# Editing a nanobody against a Halomicrobium blue copper protein

The target is a blue (type 1) copper domain-containing protein from Halomicrobium zhouii.

Target sequence: MAGCGGGGSSEPQGEVTAEVTLTEDEAFDPLRVHVAEGEAVRWINETGERRTVRANTEVDGSNEWELDLAIEAGETGAHTFQSSGVYSYHDAQDTHFLMCGAVAVGDTSEDDVGSLPCE

Starting nanobody, numbered sequentially along the chain: QVQLQESGGGTVQPGGSLKLSCSAAPESGLRIIVMGWFRQAPGQEREFVAGINMAFGRAYYADSVKGRFTISRDNAMNAVYLQMNSVKAEDTAVYYCAAIARPRGTTGGRDYNYWGQGTQVTVSS

Predicted complex (target, then binder):
């Protein structure tokens, strides 16, 4: 059963079914991806420096969510999505919202993602 | 191609105000992501003044103009404005409108790739 004490349970990481590359020209590629509920997206940092994938709830239509995923150069990070909806994000270093993306989850499709600030 | 047209330049006294305008005419298939202003004084390199993300309306300013200049946008007209208040002699320069524009559905790059011809602002006593 659930453990008592200071640690608590961690959520199992879902299967990675989509990958997004942080490119050297400072883009998330692809701009939009889809995963099912319970599945994960993996970000691959090809930029040569540390980058942070950060949730951006200011985009119309995005679910409320939190992410602040630091990824060292050449490394990867992942996040599992539990609920249907659109989840918008950007690179935390991006001062003009020129580097952004979105994940469509579950019953939401990539076509349901509206305009993004970086496109 | 994106055509950018500046207007509103002129002569203003120190401490005064002036409003610059820039309208954009992008070719079909291009989307303007950011519009901004740069300036160049004689004998100096061109410098960033202010920029704005057209979708979000989030503005960014060079330190030298924070609190005095305000950039705003009008998406219906594909236009941006630079309200220059409390102007100083060091604000004298040619002001260039600039844009970052891309084919729809593409991303990448943060260099301003389209430029206007410039409008002169002169701050004189």

All structures and binding effects described here are predicted by computation, not measured in a laboratory.

## p.Pro103Arg/p.Thr107Asn

Computationally, the binder carrying p.Pro103Arg/p.Thr107Asn binds far better than the starting design. Both edits lie in CDR3. Pro103 has no lasting contact, while Arg103 just grazes target Glu119. Thr107 rests against target Leu31, Cys118 and Glu119, whereas Asn107 only brushes Ala27, Phe28, Leu31 and Cys118.

The more telling changes are nearby. Binder Arg102 gains a hydrogen bond to the backbone of target Leu98, and the backbone of binder Gly105 gains one to target Glu119. Less favorably, binder Arg104 approaches the like-charged target Arg32, and binder Tyr60 stops leaning on target Thr95. The loop may have settled differently, but this mutant cannot separate the edits. It becomes the running best.

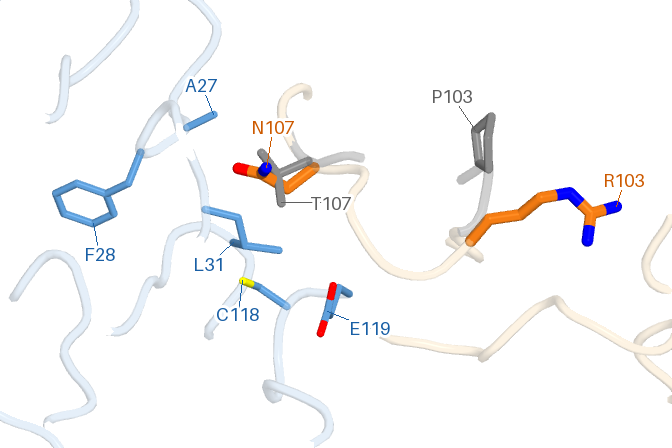
Close-up of p.Pro103Arg/p.Thr107Asn near target Ala27, Phe28, Leu31, Cys118 and Glu119, with old side chains gray, new ones orange and target residues blue. Here and below, any dashes link polar atoms that lie close in one sampled model; the description keeps to bonds found in a majority of the models.

## p.Phe56Leu

With p.Phe56Leu, predicted binding improves over the running best. In CDR2, leucine meets the same target residues as phenylalanine: Glu58, Phe97 and Pro117. Binder Asn53 gives up its packing against target Phe97 and gains a hydrogen bond to the backbone of Pro117. A smaller, more flexible hydrophobic side chain may let this loop seat better. The edit is carried forward.

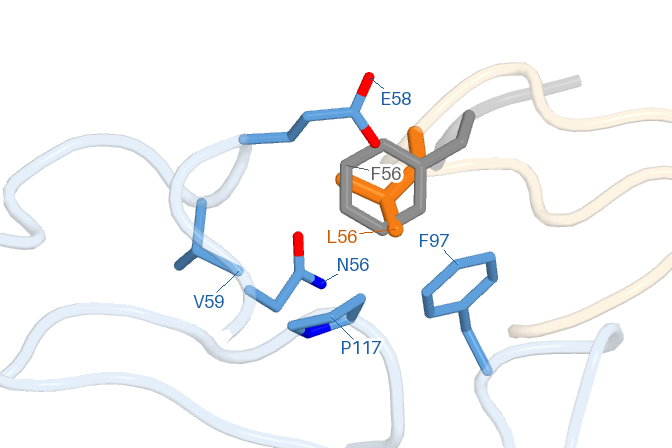
Close-up of p.Phe56Leu with target Asn56, Glu58, Val59, Phe97 and Pro117.

## p.Ile32Val/p.Asn107Thr

Versus the running best, p.Ile32Val/p.Asn107Thr is predicted to be about as good a binder. Neither isoleucine nor valine at CDR1 position 32 holds a contact with the target. Position 107 trades target Ala27 for Leu31 and Cys118, and binder Asn53 again lies against target Phe97. The exchange appears roughly even, and neither edit is kept.

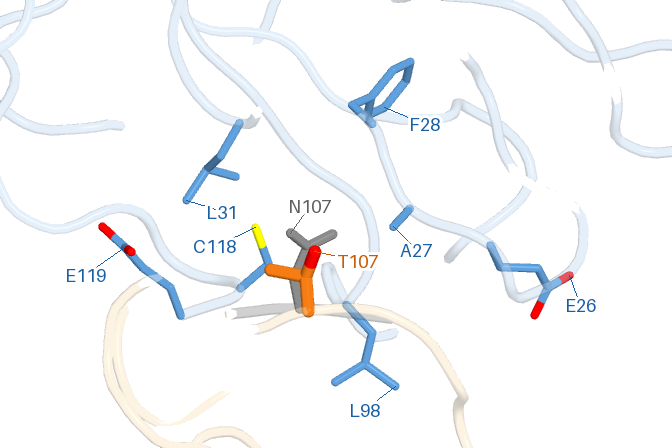
Close-up of p.Asn107Thr with target Ala27, Leu31, Cys118 and neighboring residues.

## p.Leu56Ile

In the model, the binder carrying p.Leu56Ile compares unfavorably with the running best. Isoleucine keeps target Phe97 and Pro117 but loses Glu58, and binder Asn107 slips off target Ala27. Although the same size as leucine, isoleucine branches closer to the backbone, which may limit its reach across this patch. Leu56 stays.

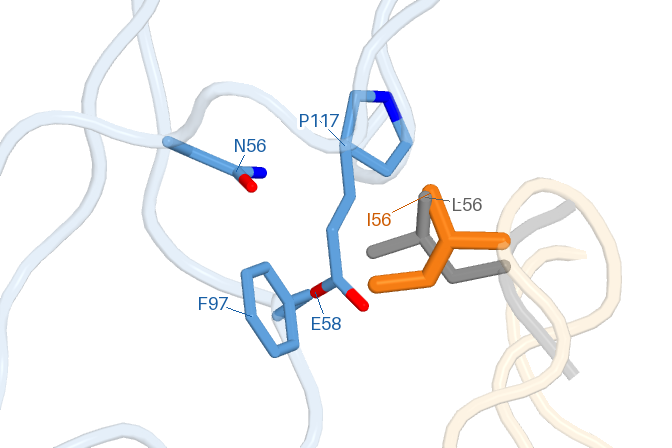
Close-up of p.Leu56Ile with target Asn56, Glu58, Phe97 and Pro117.

## p.Arg31Val/p.Gly109His

With p.Arg31Val/p.Gly109His, predicted binding deteriorates sharply. In CDR1, Arg31 lies along target Glu119 and hydrogen-bonds to the backbones of Leu116 and Glu119. The short, nonpolar valine only skims Glu119. In CDR3, Gly109 shares a backbone hydrogen bond with target Asp25, while histidine finds no stable partner.

Binder Gly105 also loses its bond to target Glu119. New packing of binder Leu56 against target Val59, and of binder Arg102 against target Leu98, evidently does not compensate. Either edit could be responsible, and both are dropped.

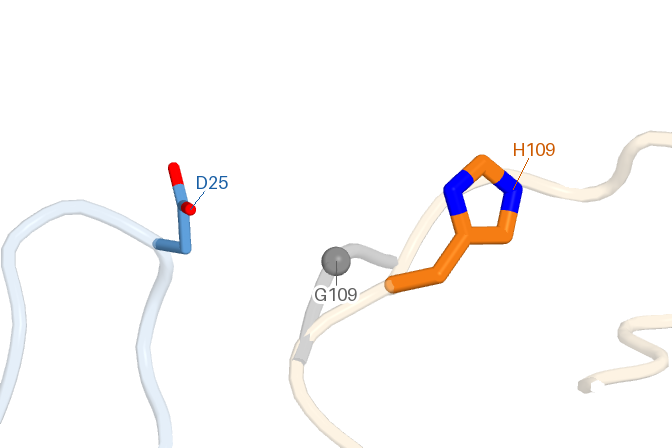
Close-up of p.Gly109His with target Asp25.

## p.Asn107Thr

The p.Asn107Thr mutant is predicted to bind about as well as the running best. Again, asparagine's contact with target Ala27 gives way to threonine's with Leu31 and Cys118, so either small polar residue seems to serve. Because undoing this edit costs little, p.Pro103Arg probably supplied most of the first mutant's gain, perhaps by freeing the loop from proline's rigid backbone. Asn107 stays.

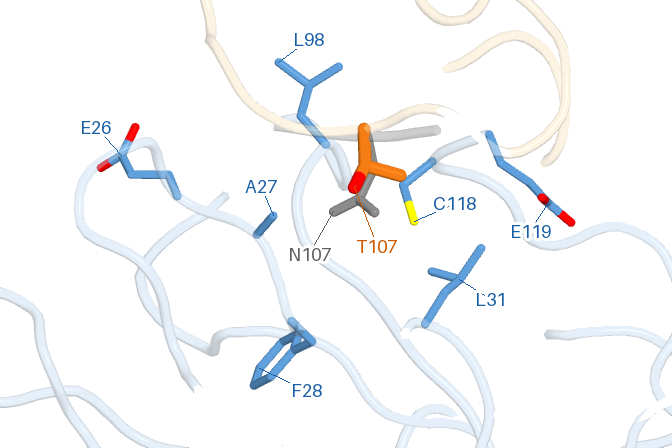
Close-up of p.Asn107Thr alone, with target Ala27, Leu31, Cys118 and their neighbors.

## p.Gly109Lys

Computationally, the binder carrying p.Gly109Lys compares favorably with the running best. The backbone hydrogen bond at this position moves from target Asp25 to Glu26. Lysine also lies against target Glu26 and Asp94 and forms a salt bridge with Glu26. Its long, positively charged side chain suits this acidic patch.

Binder Arg110 gives up its salt bridges to those same acids, so the gain is probably more than a matter of charge. The loop also fits more closely: binder Asn107 hydrogen-bonds to the backbone of target Phe28 and touches Cys118, while binder Gly108 pairs its backbone with that of target Leu98. This mutant becomes the running best.

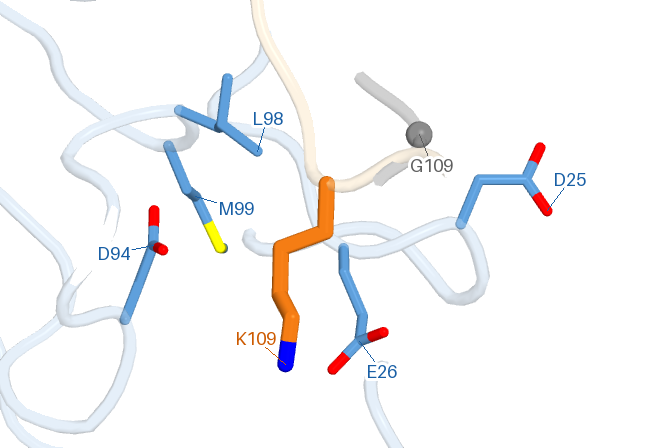
Close-up of p.Gly109Lys with target Asp25, Glu26, Asp94, Leu98 and Met99.

## p.Arg102Lys/p.Arg110Ile

With p.Arg102Lys/p.Arg110Ile, predicted binding falls far below the running best. Arg102 hydrogen-bonds to the backbones of target Leu98 and Cys118. Lysine, lacking arginine's broad guanidinium group, keeps the Leu98 bond but merely rests against Cys118. Arg110 grazes target Leu98, and isoleucine holds no contact.

Binder Lys109 gains a salt bridge with target Asp29, but binder Arg104 loses its salt bridge to target Glu119, and binder Gly105 its hydrogen bond there. This mutant cannot apportion the loss between the edits, and neither is kept.

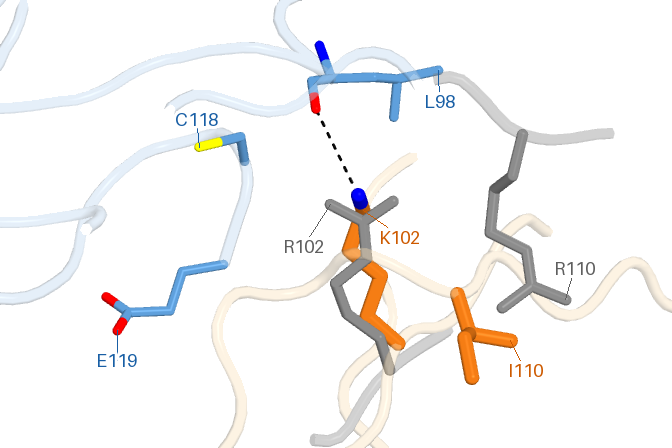
Close-up of p.Arg102Lys/p.Arg110Ile with target Leu98, Cys118 and Glu119.

## p.Ala55Ile/p.Thr106Gly

Versus the running best, p.Ala55Ile/p.Thr106Gly is expected to be a much weaker binder. Isoleucine at CDR2 position 55 meets target Pro117, just as alanine does. Gly106 retains threonine's faint contacts with target Cys118 and Glu119, but not Leu31.

Elsewhere, binder Arg102 loses its bond to target Leu98, and binder Arg104 its salt bridge to target Glu119. Extra bulk at 55 or extra flexibility at 106 might unsettle the fit, though neither is tested alone. Both are discarded.

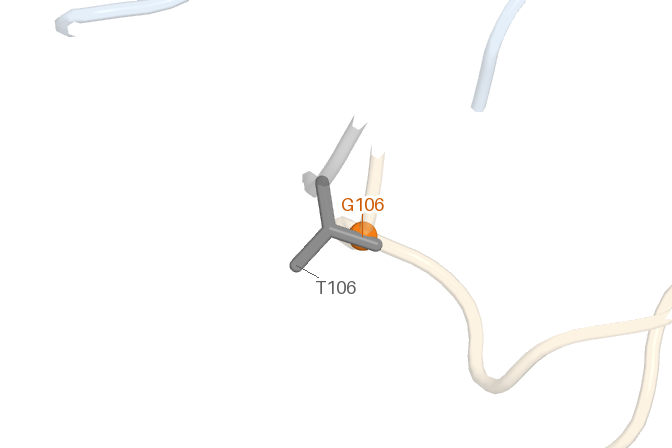
Close-up of p.Thr106Gly, with no target residue near enough to be drawn.

## p.Asn53Arg

The binder carrying p.Asn53Arg fares far worse computationally than the running best. In CDR2, Asn53 hydrogen-bonds to the backbones of target His96, Phe97 and Pro117. The mutant cannot be placed reliably on the target, so arginine's contacts are unknown. A compact amide plausibly fits among these backbone groups where a long, charged chain cannot. Asn53 stays.

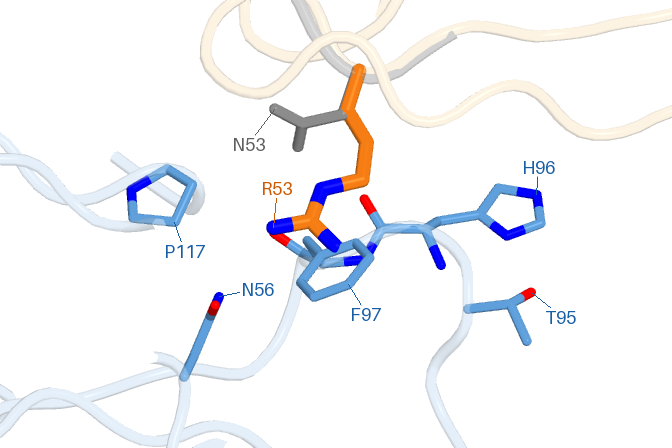
Close-up of p.Asn53Arg laid onto the earlier design's pose, with target Asn56, Thr95, His96, Phe97 and Pro117.

## p.Leu56Phe

With p.Leu56Phe, modelled binding deteriorates versus the running best. Phenylalanine keeps target Glu58, Phe97 and Pro117 and adds Val59, so the contacts do not explain the decline. The result agrees with the earlier comparison of these residues, and shows that touching more of the target need not mean a better fit. Leu56 is retained.

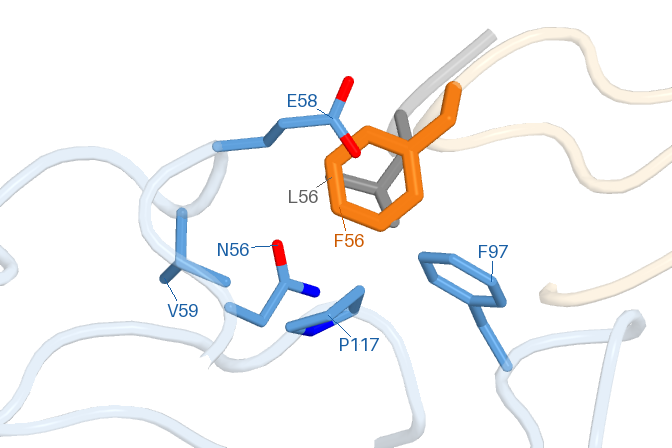
Close-up of p.Leu56Phe with target Asn56, Glu58, Val59, Phe97 and Pro117.

## p.Arg104Ser/p.Tyr112Gln

The p.Arg104Ser/p.Tyr112Gln mutant is predicted to be a far weaker binder than the running best. In CDR3, Arg104 lies against target Ser115 and Glu119 and forms a salt bridge with Glu119, despite the nearby target Arg32. Tyr112 only brushes target His96.

No trustworthy binding arrangement emerges for the mutant. Serine cannot make the salt bridge, but the tyrosine might also support the loop, so the cause remains open. Neither edit is kept.

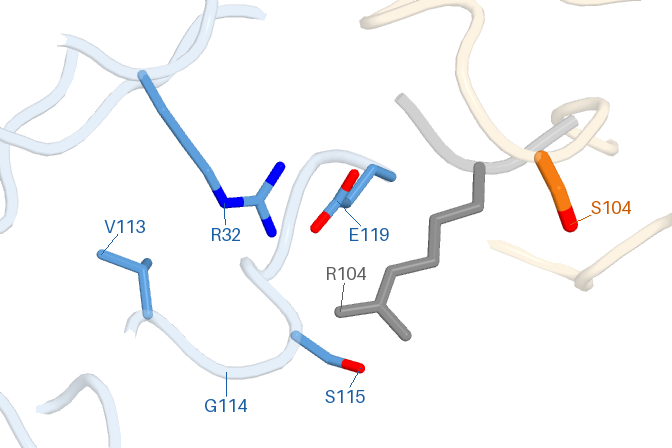
Close-up of p.Arg104Ser laid onto the earlier design's pose, with target Arg32, Val113, Gly114, Ser115 and Glu119.

## p.Ala55His/p.Gly108Ser

Computationally, the binder carrying p.Ala55His/p.Gly108Ser compares very poorly with the running best. Histidine extends alanine's contact with target Pro117 to Ser115 and Leu116. Ser108, however, lacks glycine's backbone bond to target Leu98, and binder Arg104 and Gly105 lose their polar links to target Glu119.

Glycine may allow a backbone shape that serine resists, or histidine may crowd the interface. The two effects cannot be separated, and both edits are dropped.

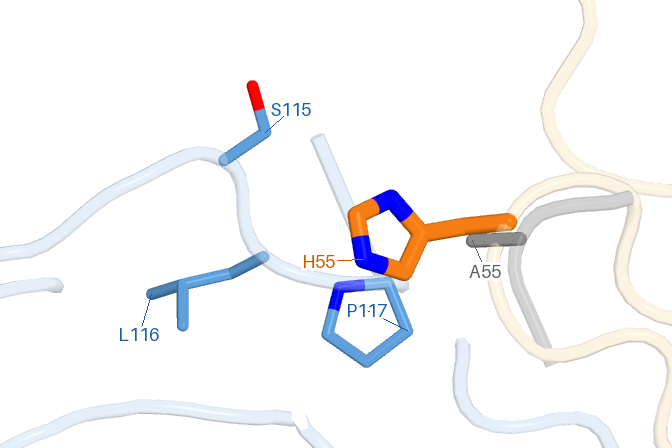
Close-up of p.Ala55His with target Ser115, Leu116 and Pro117.

## p.Lys109Tyr

With p.Lys109Tyr, predicted binding drops steeply. Tyrosine keeps none of lysine's contacts with target Glu26 and Asp94. Binder Arg110 resumes its salt bridges to those acids, but binder Asn107 loses target Phe28 and Cys118, and binder Gly108 loses target Leu98.

The loop thus seems to surrender the close fit it gained with lysine. Since glycine was workable here, the bulky ring may be a problem in addition to the missing charge. Lys109 stays.

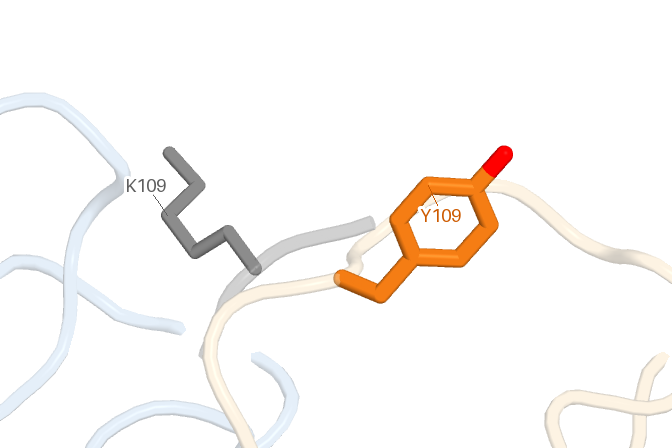
Close-up of p.Lys109Tyr with the old binder laid onto the new pose and no target residue near enough to be drawn.

## p.Arg110Ile

Versus the running best, p.Arg110Ile is predicted to be a much weaker binder. The direct change is small, as arginine only grazes target Leu98 and isoleucine holds no contact. Yet binder Arg104 and Gly105 again lose their polar links to target Glu119, while binder Arg102 gains packing against target Leu98.

Arg110 may help shape CDR3 or complement the acidic surface from a distance. This edit could alone account for the decline with p.Arg102Lys/p.Arg110Ile, leaving the effect of Lys102 unresolved. Arg110 is retained.

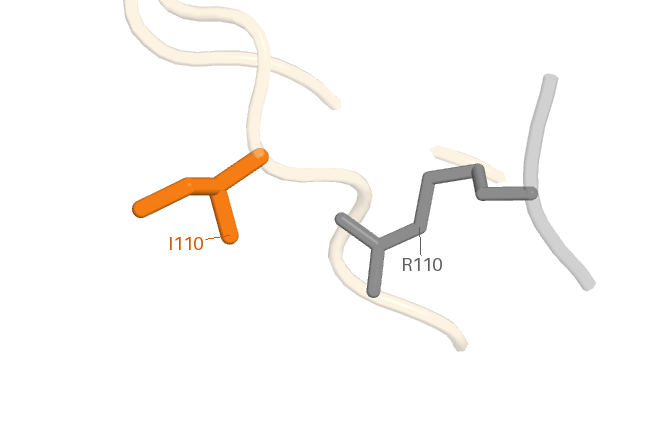
Close-up of p.Arg110Ile with the old binder laid onto the new pose and no target residue near enough to be drawn.

## The final design

The overall best carries p.Phe56Leu/p.Pro103Arg/p.Thr107Asn/p.Gly109Lys. It is predicted to bind far better than the starting design, with a confidently modelled interface.

Final sequence: QVQLQESGGGTVQPGGSLKLSCSAAPESGLRIIVMGWFRQAPGQEREFVAGINMALGRAYYADSVKGRFTISRDNAMNAVYLQMNSVKAEDTAVYYCAAIARRRGTNGKRDYNYWGQGTQVTVSS

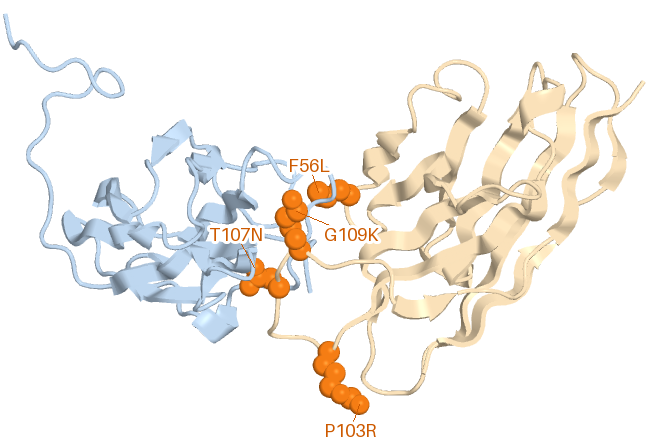
The whole final complex, with the target pale blue, the binder pale orange and the side chains that differ from the start as orange spheres.

## What this target wants from a binder

The predictions favor a positively charged CDR3 that meets the target's acids and hydrogen-bonds to its backbone. Binder Lys109 pairs with target Glu26, binder Arg104 with target Glu119, and binder Arg102 with the backbone of target Leu98 and Cys118. Target Glu119 also engages binder Arg31 and Gly105, and lost links to it recur among the poorest mutants. Arginine is favored at binder position 110, and probably at 103, despite little direct contact. Position 107 accepts asparagine or threonine.

In CDR2, the predictions favor the compact, polar Asn53 against the backbone of target His96, Phe97 and Pro117, and leucine over phenylalanine or isoleucine at binder position 56. Hydrophobic binder residues Ile33, Val34 and Ile100 cover target Leu98, though none was varied.

The changes to avoid, by these predictions, are arginine at binder position 53, isoleucine at 110 and rings at 109, where tyrosine was tested alone and histidine only in a pair. Enlarging binder Ala55 or Gly108, or replacing Arg31, Arg102, Arg104, Thr106 or Tyr112, also calls for caution, although that evidence comes only from paired edits.